Student: The target is a bacterial NTF2 enzyme family protein: MQAMHDLDAEDVEWINVVGHHWRGKATVYKGHVAIHKGMFATTSASVDTVMIRSIAPDVAVAVATLHFGASLDPRYPWVAAAKTRASFTMVKREGVWKIVHFQNTVIDPKAENDDVPAYDATGFPPPRDR

The starting minibinder is: MKRKDMTPDEKGIYVLSKILGKPPKKGVSMSAYRVGNKIVGELRGIVPKNDDGSDVRVIIEVVKDTEAEAKKQLLEILNA

Modelled complex:
């Protein structure tokens, strides 16, 4: 069990929900420390779903659907109680899966119930048509 | 307030790390379907709850030439 395993690659690229672009594991760590004092100074964050796709023996993409409580940072009111979808690109290096790219996107509540394909009751997109 | 409280991004990493280290064992089902000349195999399940008591629902997909290969890969993942 690797509960405290650090998945970030040394050369990771990270784009957070408000568009900060952090490059390299050390910078991503410093960015997260700063965010804990501001934008995401909240008492809760939850993961609802994770979909992992193996696209090559050593390459996978994961998509997580997340939601979290109110943000205390008034500069970003649209992030309060937001639902988001985050994409992780992972590569297997020396037998270990590492995140090499991350991007998070706020789910617009107006669009969530608007168009097809509708997500199923468990929060996953429908199967591909072809 | 705990200094270890996670941002949504960090929570996603944490949950992902648990899945990669220990495949889902609750609510497990497998299915497969064709897309073009490939088979998409899916392993569905549930992993340990979030801090608020809710479950994380998971799909793991593989893409193979045949249903047999897709099921074989998903079984290897399940039994890892």
């Amino acid at each position: 069990m690797q509960a405290m395993h650090d998945l970030d690659a040394e050369d990771v690229e990270w784009i957070n929900v408000v568009g900060h672009h952090w490059r390299g594991k050390a910078t991503v760590y410093k960015g997260h420390v700063a965010i804990h004092k501001g934008m995401f100074a909240t008492t809760s964050a939850s993961v609802d779903t994770v979909m992992i796709r193996s696209i090559a023996p050593d390459v996978a993409v994961a998509v997580a659907t997340l939601h979290f409580g109110a943000s205390l940072d008034p500069r970003y009111p649209w992030v309060a109680a937001a639902k988001t979808r985050a994409s992780f690109t992972m590569v297997k290096r020396e037998g270990v899966w590492k995140i090499v790219h991350f991007q998070n996107t706020v789910i617009d509540p107006k669009a969530e119930n608007d168009d097809v394909p509708a997500y199923d009751a468990t929060g996953f997109p429908p199967p591909r048509d072809r | 307030m705990k200094r270890k409280d996670m941002t949504p991004d960090e929570k996603g990493i944490y949950v992902l790390s648990k899945i990669l280290g220990k495949p889902p064992k609750k609510g497990v089902s497998m299915s497969a379907y064709r897309v073009g000349n490939k088979i998409v195999g899916e392993l569905r399940g549930i992993v340990p709850k979030n801090d608020d008591g809710s479950d994380v629902r998971v799909i793991i997909e593989v893409v193979k030439d045949t249903e047999a290969e897709a099921k074989k890969q998903l079984l290897e993942i399940l039994n890892a």

Tutor: All structures and binding effects here are computed predictions, not laboratory measurements.

Student: The first round is N50Y/R57K/I60K. Binder N50 hydrogen-bonds to target V47, R57 pairs backbones with target D48 and V50, and I60 grazes target I52. What happens?

Tutor: It scores far below the starting baseline. No reliable pose emerges, so no single mutation can be blamed.

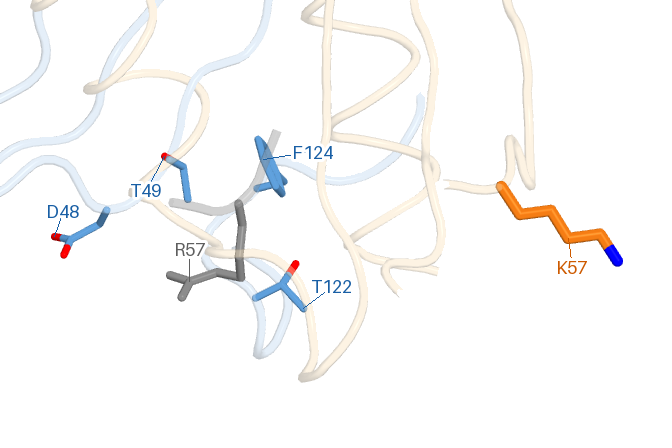
R57K overlaid on the earlier pose, old side chain gray and new orange, with target D48, T49, T122 and F124 in blue. Here and below, any dashes link polar atoms that lie close in one sampled model; the text counts only contacts that most of the models share.

Student: What about K22H/Y33R? K22 has no stable contact, while Y33 touches target P127 and R128.

Tutor: The predicted effect is positive, making this the baseline. Neither new residue holds a steady contact, so the interface doesn't explain the gain.

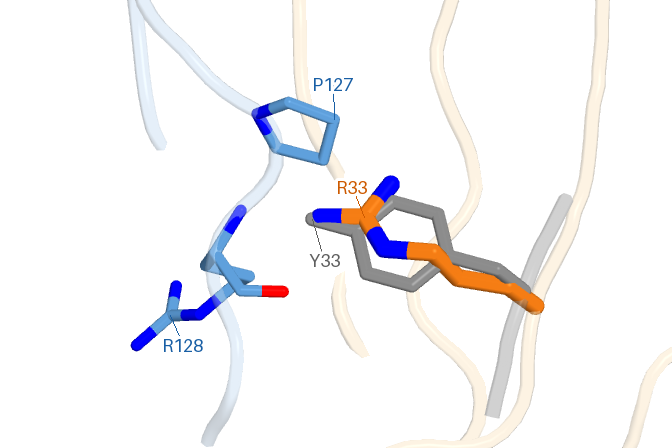
Y33R with target P127 and R128.

Student: And E10P/V63L? Helical E10 rests against target M1, M4 and H32 and hydrogen-bonds to H5; V63 skims target S54.

Tutor: This is predicted to weaken binding sharply. The pose shifts, P10 keeps only target M4, and L63 meets target F124. Proline loses the hydrogen bond and may distort the helix.

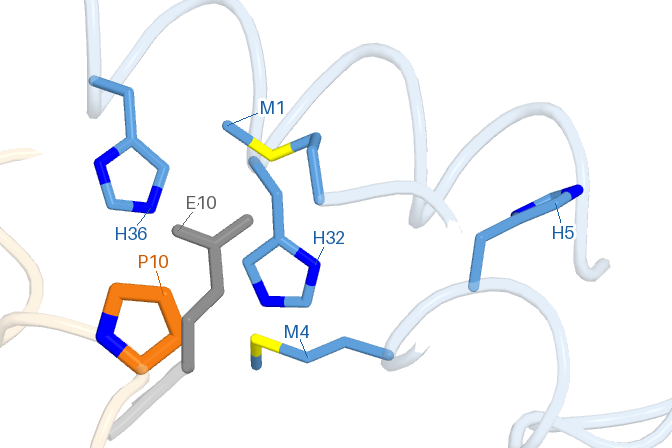
E10P with target M1, M4, H5 and H32.

Student: How does D9L/L16R/V35Y/I59V fare? D9 hydrogen-bonds to target W14 and N104, and L16 nestles among target I52, F88 and M90. V35 grazes target R128, while I59 pairs with target V50 and I52.

Tutor: It falls far below the baseline, without a dependable pose. Burying arginine among hydrophobic residues and removing D9's hydrogen bonds are both plausible causes.

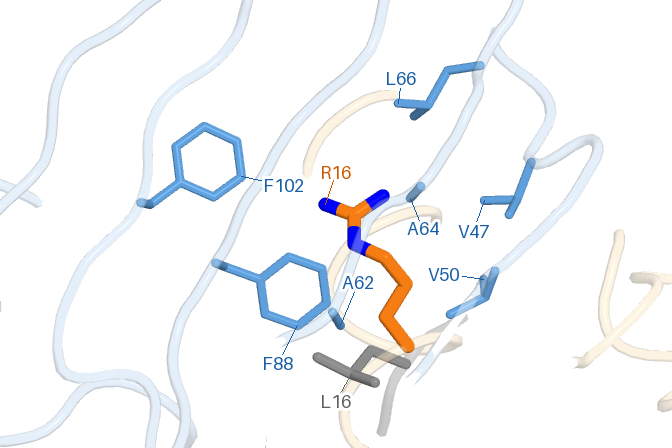
L16R with target V50, A62, L66 and F88.

Student: Next is P8A/N50D/R57T/I59T. P8 touches target F40, A45 and F68; the others line the target strand from S46 to I52.

Tutor: The predicted effect is negative. A8 meets target L66 and F68, and D50 disengages. Both threonines keep some backbone pairing but lose target F124, suggesting that side-chain packing matters too.

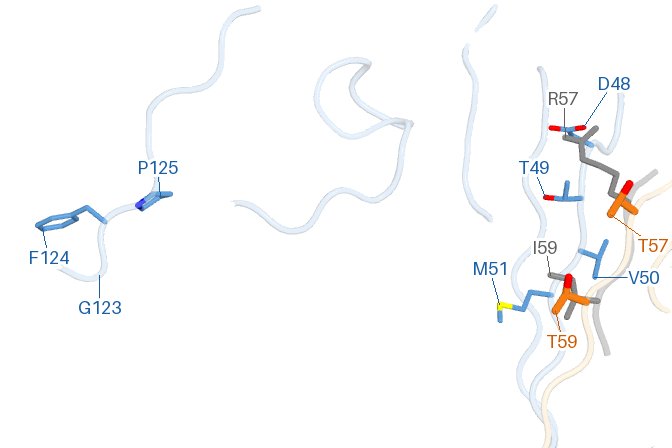
R57T/I59T with target D48, V50, M51 and F124.

Student: What of P8R/K11E/N50L/I60G? P8 and K11 share target A45, N50 hydrogen-bonds to target V47, and I60 brushes target I52.

Tutor: Predicted binding is much weaker, and the pose is uncertain. Arginine may suit P8's nonpolar surroundings poorly, and glycine may loosen the binder's strand.

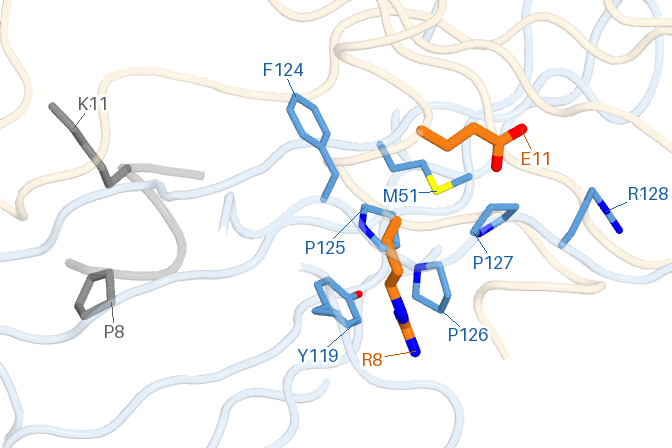
P8R/K11E overlaid on the earlier pose, with target M51, Y119 and F124.

Student: And E10Q/L16F? E10 hydrogen-bonds to target H5, and L16 contacts target L7, I52, A62, F88 and M90.

Tutor: The pair scores below the baseline. Q10 loses target H5, while F16 loses target L7 and A62. The missing charge or the rigid ring's fit could be responsible.

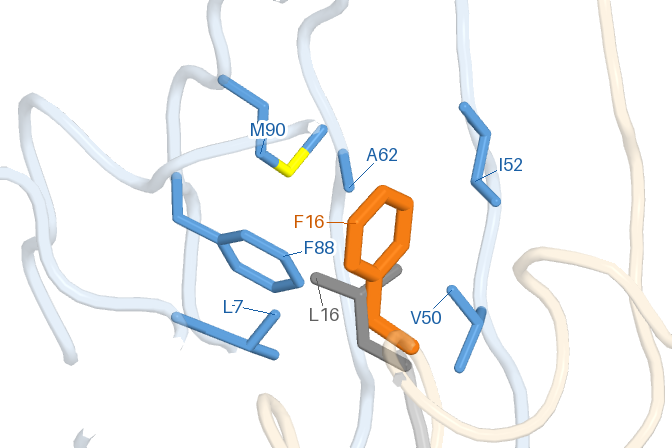
L16F with target L7, I52, A62, F88 and M90.

Student: What does I13A do alone? I13 sits on the helix against target M4, L7, W14 and I99.

Tutor: It is predicted to strengthen binding and joins the baseline. Alanine only skims target L7, W14, F88 and I99, so perhaps less bulk lets the helix settle more comfortably.

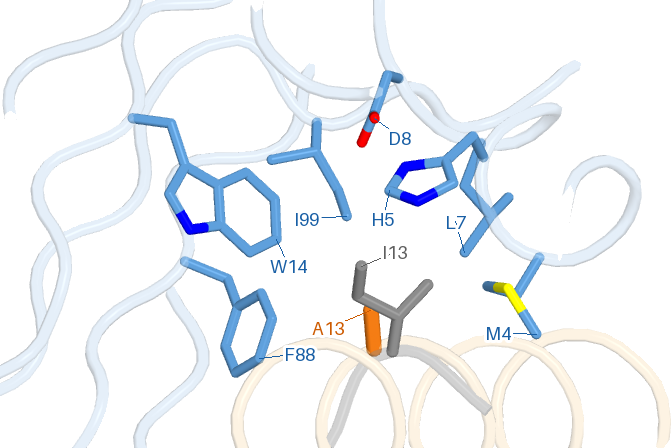
I13A with target L7, W14, F88 and I99.

Student: And P8W? That proline currently touches target F40, T43, A45 and F68.

Tutor: Predicted binding weakens. Tryptophan keeps target F68 and reaches V17, M39 and V79, but binder M6 and T7 lose contacts. Its bulk probably displaces the loop leading into the helix.

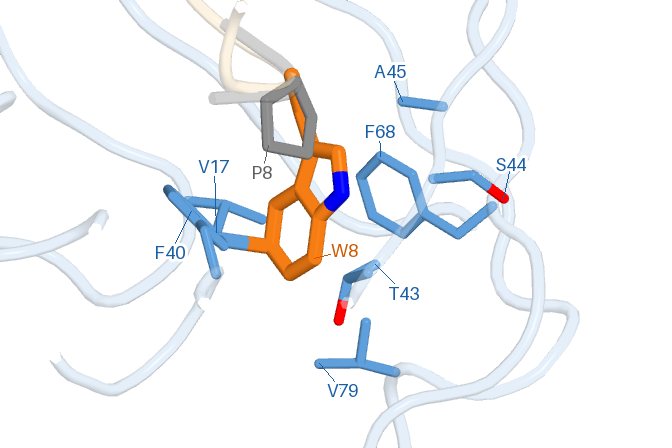
P8W with target V17, F40, F68 and V79.

Student: How about P8G/K11N/S17A/I60V? In the target, P8 touches F40 and F68, K11 touches A45, S17 touches L7, and I60 touches I52.

Tutor: This scores below the baseline. The latter three positions keep their partners, and N11 adds a hydrogen bond to target A45. G8 hardly touches anything, so losing proline's packing and rigidity may be the cost.

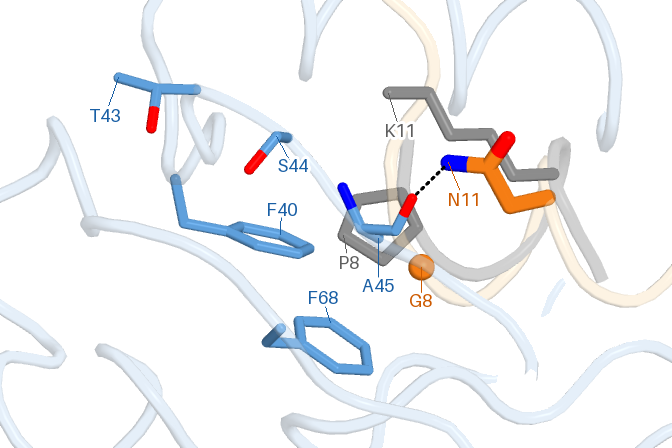
P8G/K11N with target F40, A45 and F68.

Student: Next comes D9Y/G12W/A13F/N50I. D9 hydrogen-bonds to target W14 and N104, G12 and A13 graze target F88, and N50 bonds to target V47.

Tutor: The predicted effect is strongly negative. W12 and F13 gain hydrophobic contacts, including target F88, but Y9 touches only target M4 and I50 disengages. Three added aromatics likely crowd the helix face while polar anchors disappear.

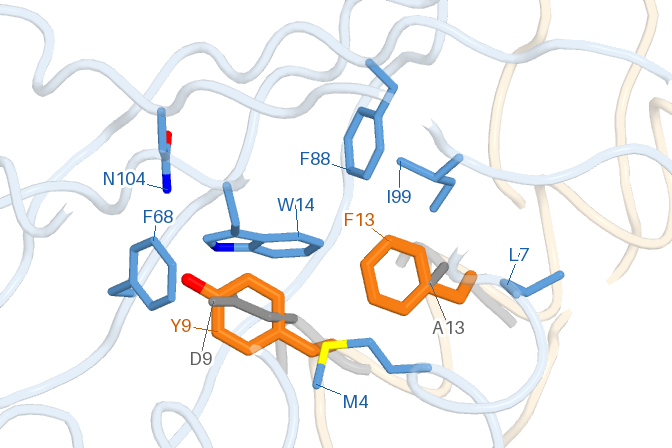
D9Y/A13F, with the old binder overlaid on the new pose, and target M4, W14, F88 and N104.

Student: What about K4T/G12A/V56T? K4 has no lasting contact, G12 skims target F88, and V56 lies against target V47 and T49.

Tutor: It scores above the baseline and replaces it. T4 hydrogen-bonds to target H36 and T42, and A12 rests on target F88. T56 keeps valine's partners and hydrogen-bonds to target V47's backbone. Any of these could help, since each adds contact with little bulk.

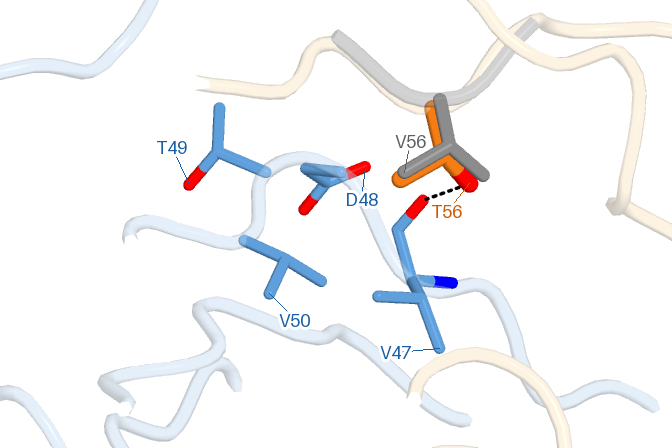
V56T with target V47, D48 and T49.

Student: And R3L/P8V/I59L? R3 hydrogen-bonds to target H36, P8 touches target F40, A45 and F68, and I59 lies against target M51 and F124.

Tutor: These are predicted to weaken binding. L59 retains its partners, but L3 disengages and V8 trades target F40 for L66, making those two mutations the likelier causes.

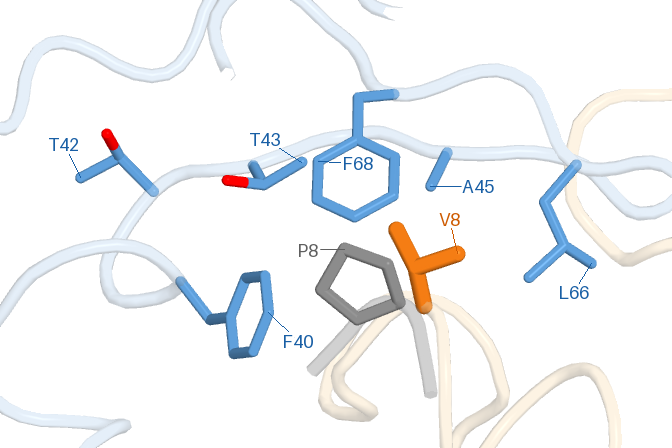
P8V with target F40, A45, L66 and F68.

Student: What does D51Y do? This binder loop residue only brushes target A45.

Tutor: Its predicted effect is negative. Tyrosine finds no stable partner, and binder R3 and T4 lose hydrogen bonds to target H36 and T42, respectively. The aspartate may support that arrangement indirectly.

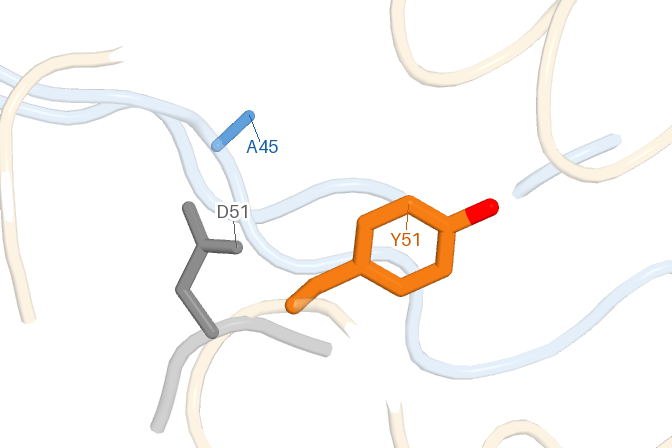
D51Y with target A45.

Student: How does K11N/V28I/P48D/A80S compare? Only K11 has a steady contact, with target A45.

Tutor: It scores higher and becomes the baseline. N11 merely grazes target A45 and V47, and the others remain disengaged. Binder L16 gains target I99 and binder I19 gains target I52, but the cause is unclear.

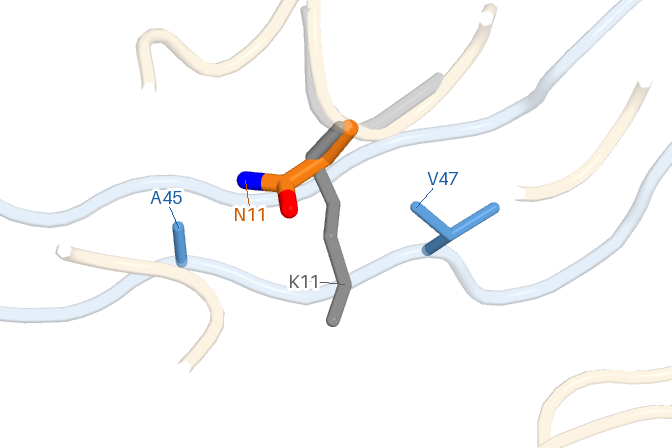
K11N with target A45 and V47.

Student: And R57P/E61A? R57 pairs backbones with target D48 and V50; E61 pairs with target I52 and touches R53.

Tutor: Predicted binding drops steeply. P57 loses the pairing with target D48, as expected without a backbone NH. A61 adds pairing with target S54 but loses R53. Either loss could contribute.

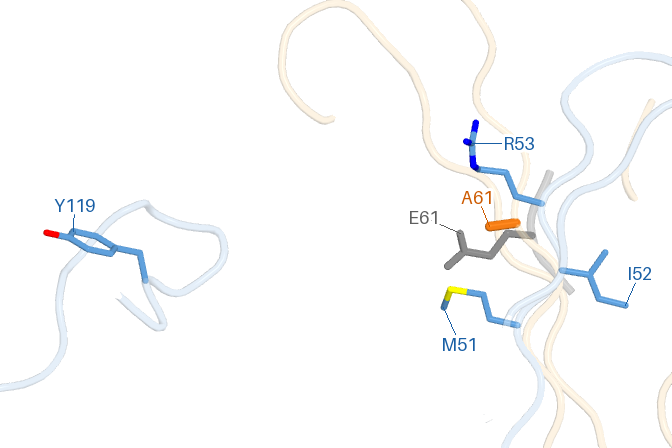
E61A with target M51, I52 and R53.

Student: Which design is best overall?

Tutor: The one carrying K22H/Y33R, I13A, K4T/G12A/V56T and K11N/V28I/P48D/A80S. It scores far above the start, with a confidently predicted interface: MKRTDMTPDENAAYVLSKILGHPPKKGISMSARRVGNKIVGELRGIVDKNDDGSDTRVIIEVVKDTEAEAKKQLLEILNS

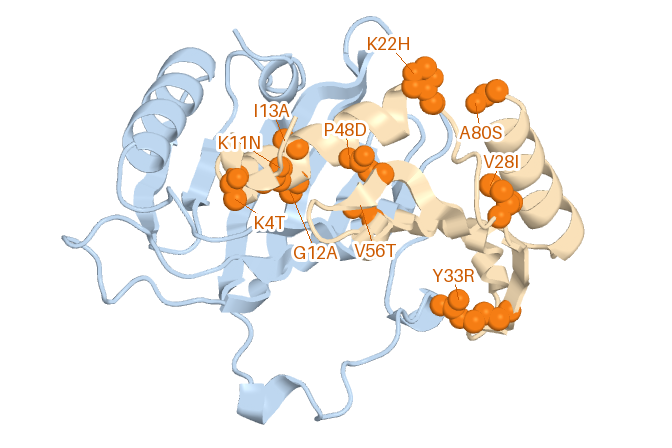
The final complex, target pale blue and binder pale orange, with side chains changed from the start as orange spheres.

Student: So what does this target want from a binder?

Tutor: The predictions favor a snug helix beside a paired strand. On the binder's helix, they favor proline at 8 against target F40 and F68, aspartate at 9 for target W14 and N104, and glutamate at 10 for target H5. Alanines at 12 and 13 suit target F88, while aliphatic L16, I19 and L20 cover the target's hydrophobic surface around L7 and I52.

Binder positions 57, 59 and 61 need backbones able to pair with target D48, V50 and I52, supported by polar N50 and T56 bonding to target V47.

The predictions disfavor replacing binder P8 or D51, crowding the helix with aromatics, burying charge at 16, and putting proline in the pairing strand. Only I13A, P8W and D51Y appear alone, so the other preferences are inferred from combined mutations and modelled contacts.